# Editing a nanobody against NADH dehydrogenase subunit E

The target is NADH dehydrogenase subunit E from Alphaproteobacteria.

Target sequence: MRFIVIAITGLSLMAAPAMAKPPLREVAVIDDALLDLGIADRIRKTCPTISARMLKAVSYVWDLKAQARALGYSEAEIEAYVDSEAEKDRMRARGRAFFKAKGVDTSDPQSYCALGRAEIQKSSRIGSLLKAK

Starting nanobody, numbered sequentially rather than by an antibody scheme: QLQLVESGGGLVQAGGSLRLSCTASGFTGTMGWFRQGPGKEREFVASINWFGGRTYYADSVKGRFTISRDNAKNTLYLQMNSLKSEDTAVYYCAARVFPSGGYYGEESAYDYWGKGTRVTVSS

Structure prediction before any mutation:
Amino acid sequence: MRFIVIAITGLSLMAAPAMAKPPLREVAVIDDALLDLGIADRIRKTCPTISARMLKAVSYVWDLKAQARALGYSEAEIEAYVDSEAEKDRMRARGRAFFKAKGVDTSDPQSYCALGRAEIQKSSRIGSLLKAK
Amino acid sequence: QLQLVESGGGLVQAGGSLRLSCTASGFTGTMGWFRQGPGKEREFVASINWFGGRTYYADSVKGRFTISRDNAKNTLYLQMNSLKSEDTAVYYCAARVFPSGGYYGEESAYDYWGKGTRVTVSS
Repeated sequence: MRFIVIAITGLSLMAAPAMAKPPLREVAVIDDALLDLGIADRIRKTCPTISARMLKAVSYVWDLKAQARALGYSEAEIEAYVDSEAEKDRMRARGRAFFKAKGVDTSDPQSYCALGRAEIQKSSRIGSLLKAK
Repeated sequence: QLQLVESGGGLVQAGGSLRLSCTASGFTGTMGWFRQGPGKEREFVASINWFGGRTYYADSVKGRFTISRDNAKNTLYLQMNSLKSEDTAVYYCAARVFPSGGYYGEESAYDYWGKGTRVTVSS
């Protein structure tokens, strides 16, 4: 019956965005999504029997940009996050930790193939960007 | 399949200007320009990052060339001023999808390539 409570909803939206935004490196939904892109990219470049689903990767990239924009980050803020050398180094370290945790031998390209096939099989976000040749 | 189509090449006098365009049929990831002069290997010219803000240039073109993009038109540009005979080359548009940390000056960092547009700078 009482649908008039809607007025409170508008107030909540205005209050939240006005506070200082954390740097994108601290926004898990964005930072983890960018990491998964980097992991998929490393697998497809290293494993000769796995390729990238390029059209899906394009959609993923644009969805990530749109998501960061919807969270209130400007194009300039997103650009600084993606292209900063410090952020690239940090993301590479996150990627190395992921590969180590999965038992990847970085001196053996075939261990990347085993990981890539496992990610494809379980339809993880990483796997959804890949296909076996 | 993403396609990149360059245009704007032609014959120009030394000291002159040309503007190259590259229209992408789909996505607009990190994009760049490479060139291959007669008898030379293909070399990096300029790139513009994932969101079209940060730019990088080869030392040989800094101050003379400007890369830009128009996201609404899905088009990459290269403004070439103060052209020299050594700028004579086939110019290629390139794009990559993944915002990885790969070096922007490496050909292997780019997944898609146009067929090129010829620029001839006469003395």

None of these binders has been made or tested, so every structure and binding effect is a prediction.

## T to S at position 28

What happens when the binder's T28 gives up a methyl group to become serine? The result is a predicted gain, and this variant becomes the current lead. Like threonine, S28 rests against the target's W62, but it adds a hydrogen bond to K65, perhaps because the unbranched side chain can aim its hydroxyl more freely. Elsewhere, backbone hydrogen bonding to target E79 shifts from binder R54 to F51 and G52.

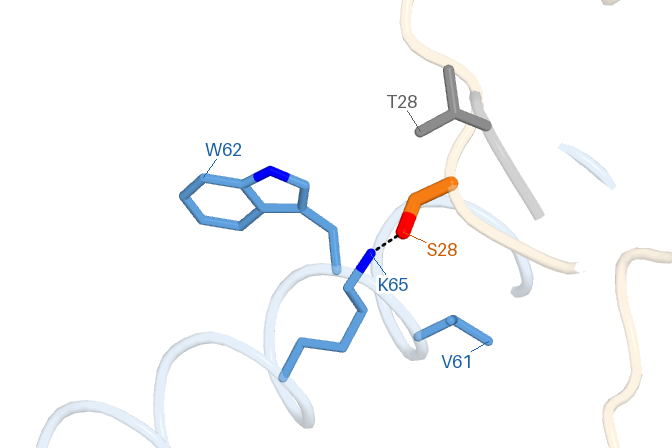
T to S at position 28, with the old side chain gray, the new one orange, and target V61, W62 and K65 blue. These views use one predicted model apiece and draw its polar contacts as dashes; the text goes by what most predictions agree on, which may be fewer bonds.

## R to W at position 96

How does the binder fare with tryptophan in place of R96? It suffers a large predicted loss. The arginine sits near the target's K88, positive beside positive, and the edit removes that pairing. But W96 finds no lasting partner, and the neighboring V97 comes away from target A57 and V58. The arginine may help shape this binding loop in a way that outweighs any repulsion.

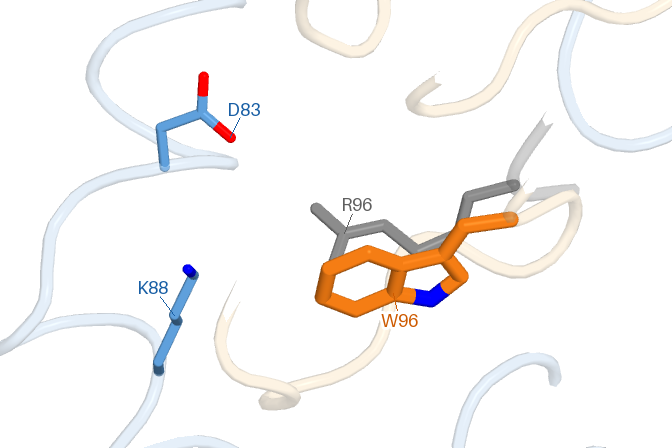
R to W at position 96, with target D83 and K88.

## S to F at position 108

What does an aromatic ring do at the binder's position 108? It brings a predicted loss. Serine and phenylalanine both only graze the target's K45, so the contacts do not explain the difference.

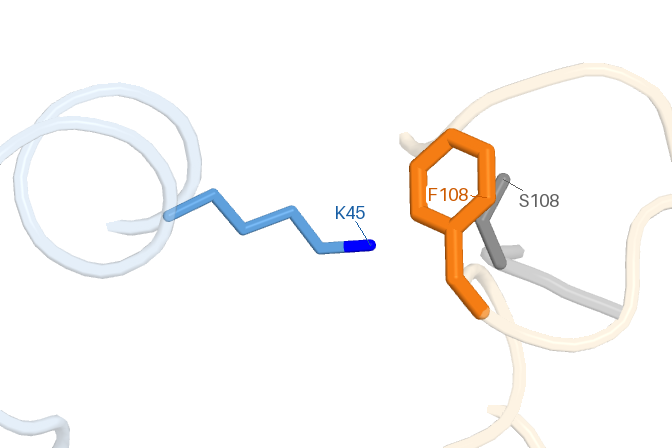
S to F at position 108, with target K45.

## G to D at position 52 and F to T at position 98

Suppose the binder takes aspartate at 52 and threonine at 98 together: what follows? A large loss is predicted, and the variant cannot be placed reliably on the target. In the current lead, the G52 backbone hydrogen-bonds to target E79, while F98 nestles among target L37, D41, R44, A52, M54 and A57. Either adding an acid near E79 or removing the ring could be responsible, and this variant cannot separate them.

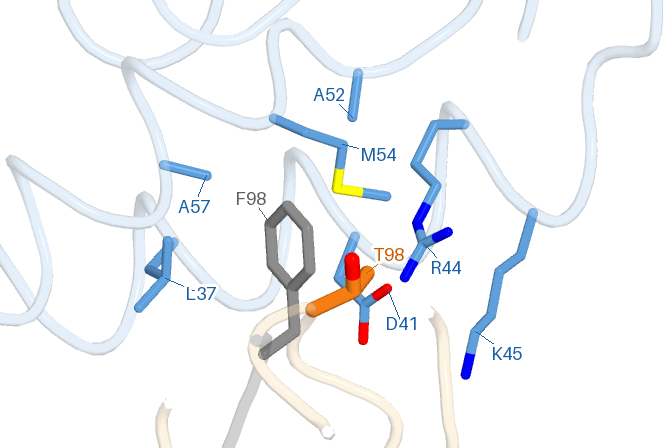
F to T at position 98, laid onto the earlier design's pose, with target residues including L37, R44 and M54.

## S to T at position 28 and G to D at position 52

What if aspartate at 52 is paired instead with a return to threonine at 28? This pair also gives a large predicted loss. Binder T28 keeps its contact with target W62 but lacks the bond to K65. Neither D52 nor F51 retains its backbone bond to target E79, although binder R96 gains a salt bridge with target D83. Undoing the earlier gain probably accounts for part of the cost, and repulsion between D52 and E79 may add to it.

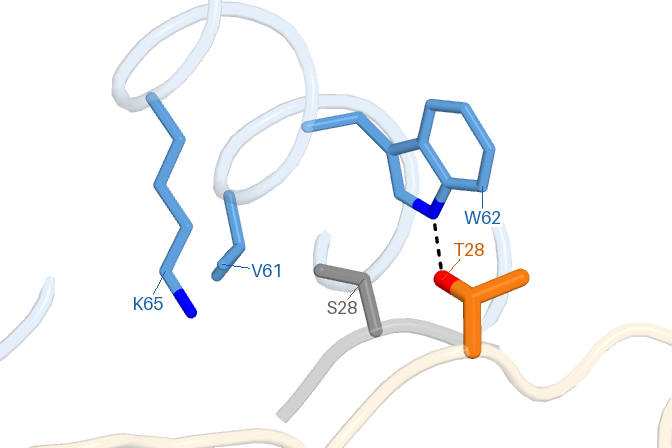
S to T at position 28, with target V61, W62 and K65.

## F to H at position 98

How does histidine compare with the binder's F98? The predicted loss is large, and no dependable bound arrangement emerges. Phenylalanine occupies a pocket lined partly by the target's nonpolar L37, A52, M54 and A57. Histidine is also a flat ring, but it is smaller and more polar, and probably suits that lining poorly.

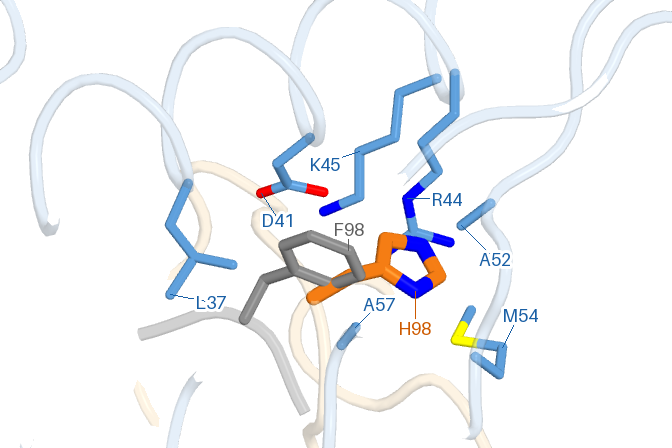
F to H at position 98, overlaid on the earlier design's pose, with target residues including L37, M54 and A57.

## D to V at position 111

What comes of trading the binder's acidic D111 for nonpolar valine? The trade carries a large predicted loss. Valine still lies against the target's M54, as aspartate does, but cannot form the salt bridge with R44. Binder V97 also loses touch with M54, and G52 drops its bond to target E79. The charge pair is the likeliest source of aspartate's advantage.

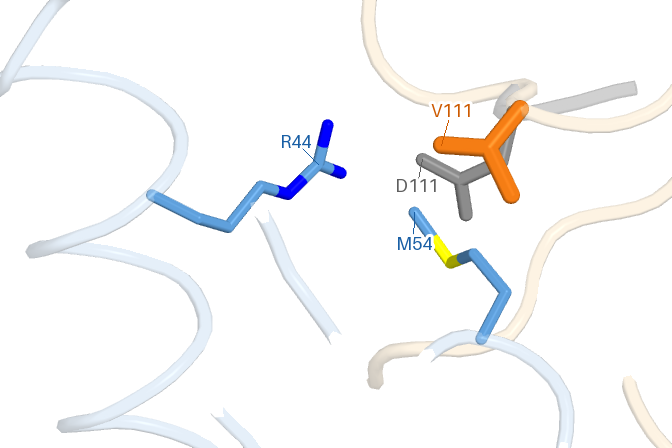
D to V at position 111, with target R44 and M54.

## N to R at position 49

What does a positive charge do in place of the binder's N49? Arginine produces a predicted loss. Asparagine hydrogen-bonds to the target's E79 and D83. Arginine forms a salt bridge with D83, but gives up E79 and approaches the target's positive K88. The new charge pair apparently does not repay those costs.

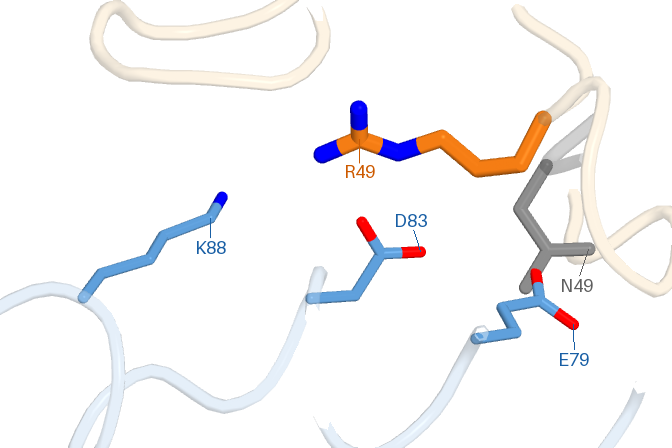
N to R at position 49, with target E79, D83 and K88.

## S to D at position 28

And what does a negative charge do in place of the binder's S28? Predicted binding is essentially unchanged, so the current lead keeps serine. Aspartate stays against target W62 and engages K65 through both a salt bridge and a backbone hydrogen bond. Meanwhile, binder F51 and G52 lose their backbone bonds to target E79, which may offset any local benefit.

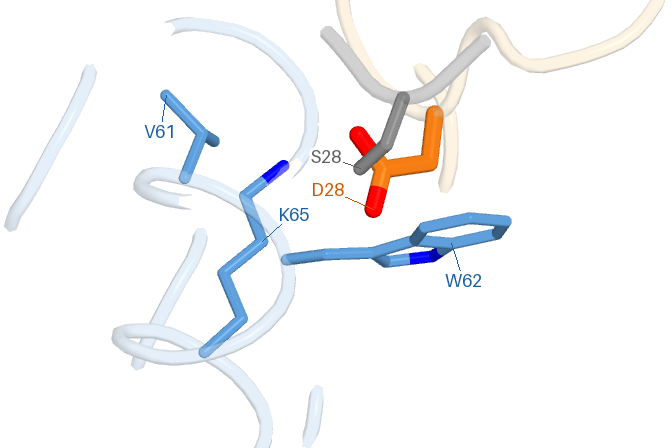
S to D at position 28, with target V61, W62 and K65.

## D to K at position 111

What happens when lysine reverses the charge at binder position 111? A large predicted loss follows, with no trustworthy placement on the target. Aspartate pairs with the target's R44, whereas lysine would bring a like charge to it. Taken with the valine variant, this suggests that the position needs its acid.

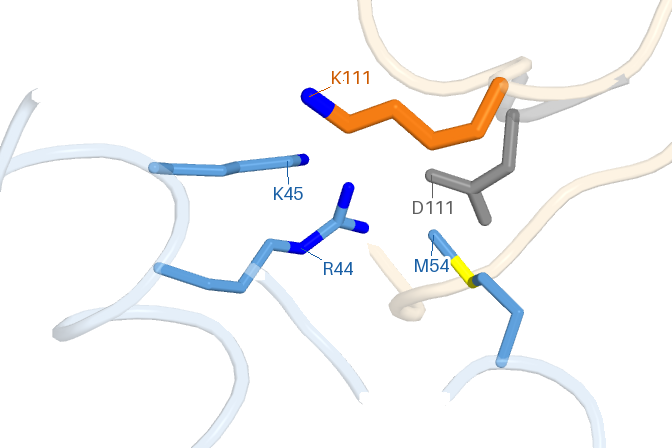
D to K at position 111, laid onto the earlier design's pose, with target R44, K45 and M54.

## F to S at position 98

How does a small serine serve in place of the binder's F98? It leads to a large predicted loss, and the geometry of the complex becomes uncertain. Serine would presumably leave most of the space between target L37, M54 and A57 empty while offering it a polar hydroxyl.

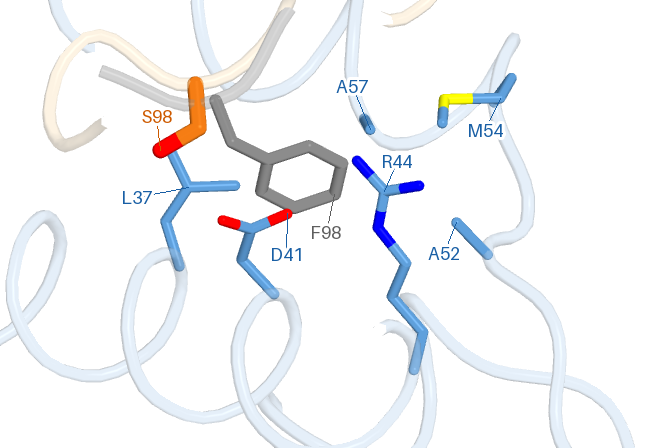
F to S at position 98, with target residues including L37, M54 and A57.

## F to W at position 98

What about going larger at the same position, with tryptophan? Here too the predicted loss is large. W98 reaches all of phenylalanine's target partners and adds A40, yet binder F51 and G52 lose their backbone bonds to target E79. The bigger ring may fit only by shifting the rest of the binder, so touching more of the target need not mean fitting it better.

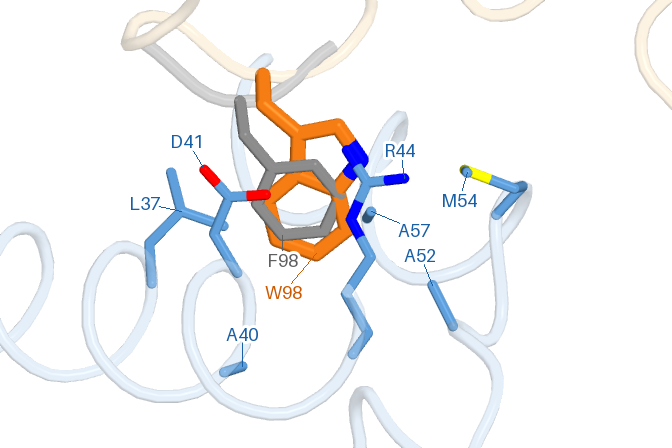
F to W at position 98, with target residues including L37, A40 and M54.

## F to T at position 98

What does threonine at 98 do alone, with the binder's G52 left intact? The outcome is a large predicted loss, again without a reliable binding position. This short, branched side chain probably cannot span the pocket from target L37 to M54 as the ring does. The edit is therefore enough to cause a large loss without its earlier partner, D52.

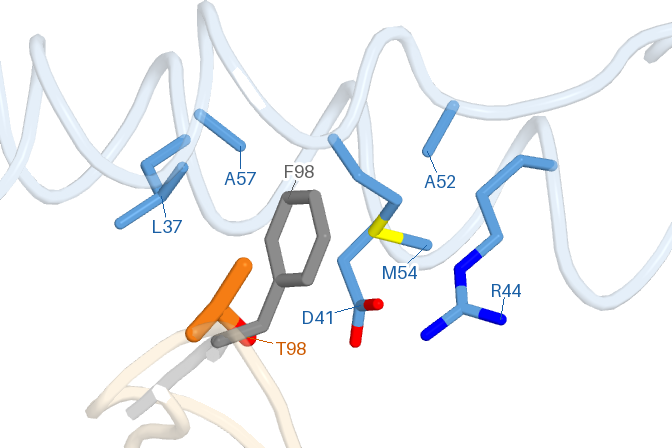
F to T at position 98, with target residues including L37, R44 and M54.

## R to H at position 96 and Y to F at position 103

Where do histidine at 96 and phenylalanine at 103 take the binder? Together they bring a large predicted loss. H96 avoids arginine's like-charge pairing with target K88 but only brushes D41, R44 and K45. Binder position 103 has no stable target contact with either ring. Farther off, binder W50 leaves target K65 and I78. Neither edit can be blamed alone, though once again replacing R96 comes with no overall benefit.

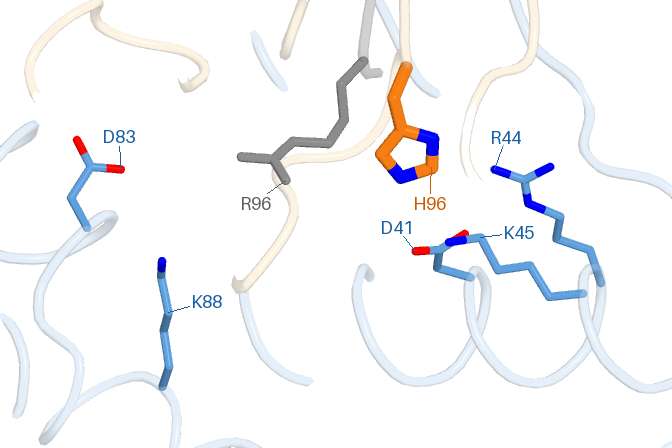
R to H at position 96, with target D41, R44, K45, D83 and K88.

## G to Y at position 52

What happens when the binder's G52 acquires a tyrosine side chain? The variant shows a large predicted loss. Tyrosine lies against target E75, A76 and E79, but glycine's backbone bond to E79 disappears, and binder W50 parts from target I78 and V82. Glycine may let this loop approach the helix in a way that larger residues hinder, which would also fit the variants carrying aspartate here.

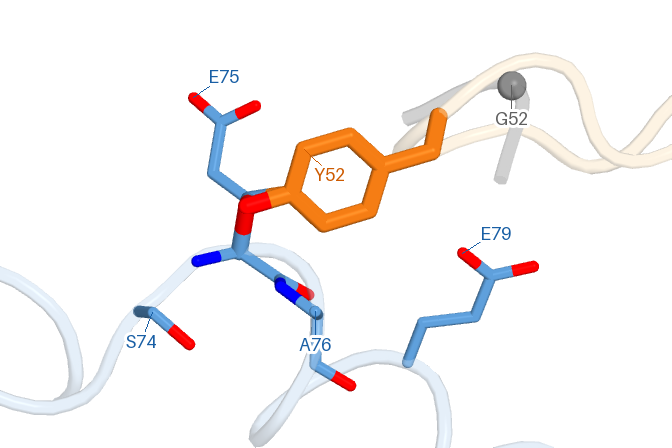
G to Y at position 52, with target S74, E75, A76 and E79.

## P to R at position 99

How does arginine compare with the binder's P99? The edit gives a large predicted loss and leaves the mode of binding unresolved. Proline sits against the target's nonpolar L37 and V82, and its ring restrains the backbone right beside binder F98. A long, flexible, charged residue probably serves neither role.

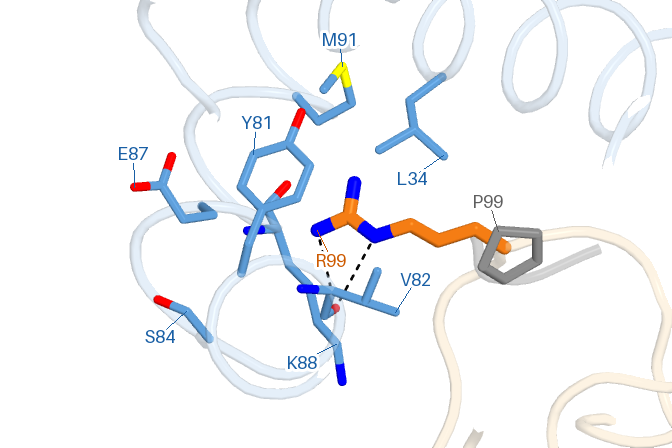
P to R at position 99, with target residues including L34, V82 and K88.

## G to N at position 53

What happens when the binder's G53 acquires an asparagine side chain? The variant earns a predicted gain and becomes the current lead, carrying S28 and N53. Glycine makes a backbone hydrogen bond to target E79, whereas asparagine holds no consistent target contact in this variant. Nearby, binder W50 exchanges target V61, K65 and I78 for W62, and binder F51 picks up target A76. The loop may settle more favorably, but the contacts give no clear explanation.

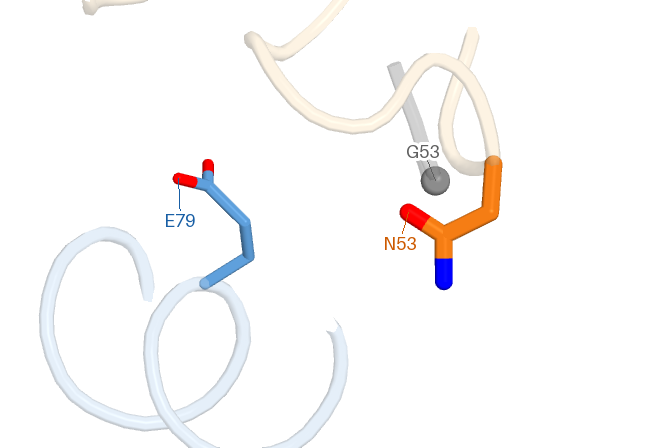
G to N at position 53, with target E79.

## N to S at position 49 and W to L at position 50

What comes of shrinking neighboring binder residues, N49 to serine and W50 to leucine? The pair yields a predicted gain, and both edits join the current lead. Just before these edits, N49 only skims target E79 and D83, while S49 sits against E79 and hydrogen-bonds to it. L50 keeps tryptophan's contact with target W62 and replaces its packing against E79 with a backbone hydrogen bond.

Elsewhere, binder L2 reaches target M54 and binder S28 bonds to the backbone of target V58, though binder R54 loses a salt bridge with target D83. Smaller side chains may let the nanobody seat more closely, but neither edit can take the credit alone.

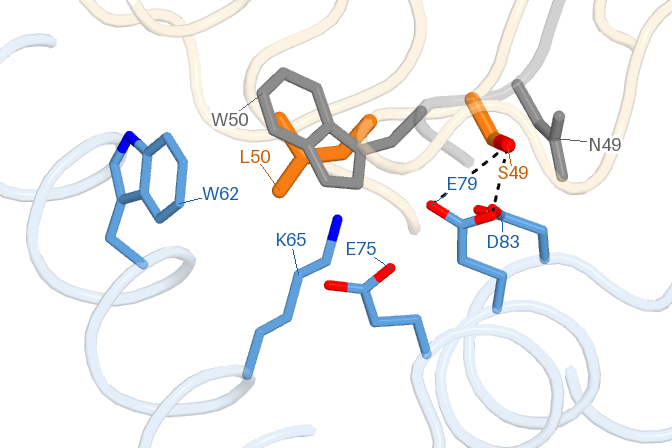
N to S at position 49 and W to L at position 50, with target W62, K65, E75, E79 and D83.

## The resulting design

The best design overall combines T to S at position 28, N to S at position 49, W to L at position 50 and G to N at position 53. It shows a large predicted gain over the start, and its interface is modelled with confidence.

Final sequence: QLQLVESGGGLVQAGGSLRLSCTASGFSGTMGWFRQGPGKEREFVASISLFGNRTYYADSVKGRFTISRDNAKNTLYLQMNSLKSEDTAVYYCAARVFPSGGYYGEESAYDYWGKGTRVTVSS

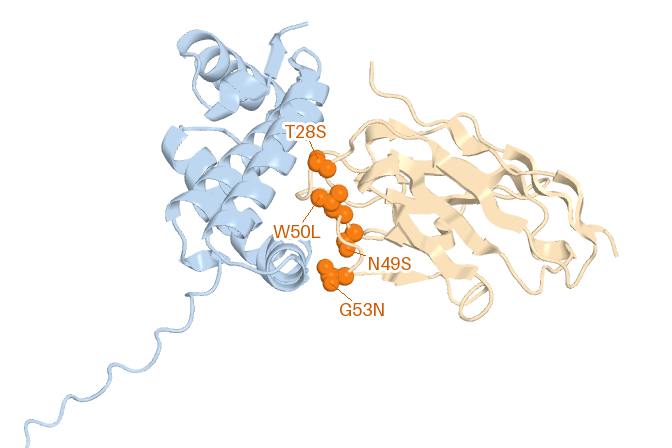
The whole final complex, with the target pale blue, the binder pale orange, and side chains that differ from the start as orange spheres.

## What this target wants from a binder

On this mostly helical site, the predictions favor phenylalanine at binder position 98, in the pocket formed by target L37, D41, R44, A52, M54 and A57. They also favor proline at 99, against target L37 and V82, and aspartate at 111, paired with target R44.

Around target E79, they favor a binder loop that offers hydrogen bonds, many involving the backbone: small, polar S49 together with nonpolar L50, glycine at 52, and N53, which in the final complex does bond to E79. At binder position 28, near target W62 and K65, serine is preferred to threonine, and aspartate does about as well as serine in the one setting tried.

The predictions argue against smaller, more polar or bulkier replacements for the binder's F98, against removing or reversing the charge at 111, and against arginine at 49 or 99, tyrosine at 52 and phenylalanine at 108. They also favor keeping binder R96 despite its closeness to target K88. An added contact or a relieved repulsion has to be weighed against what shifts across the rest of the interface.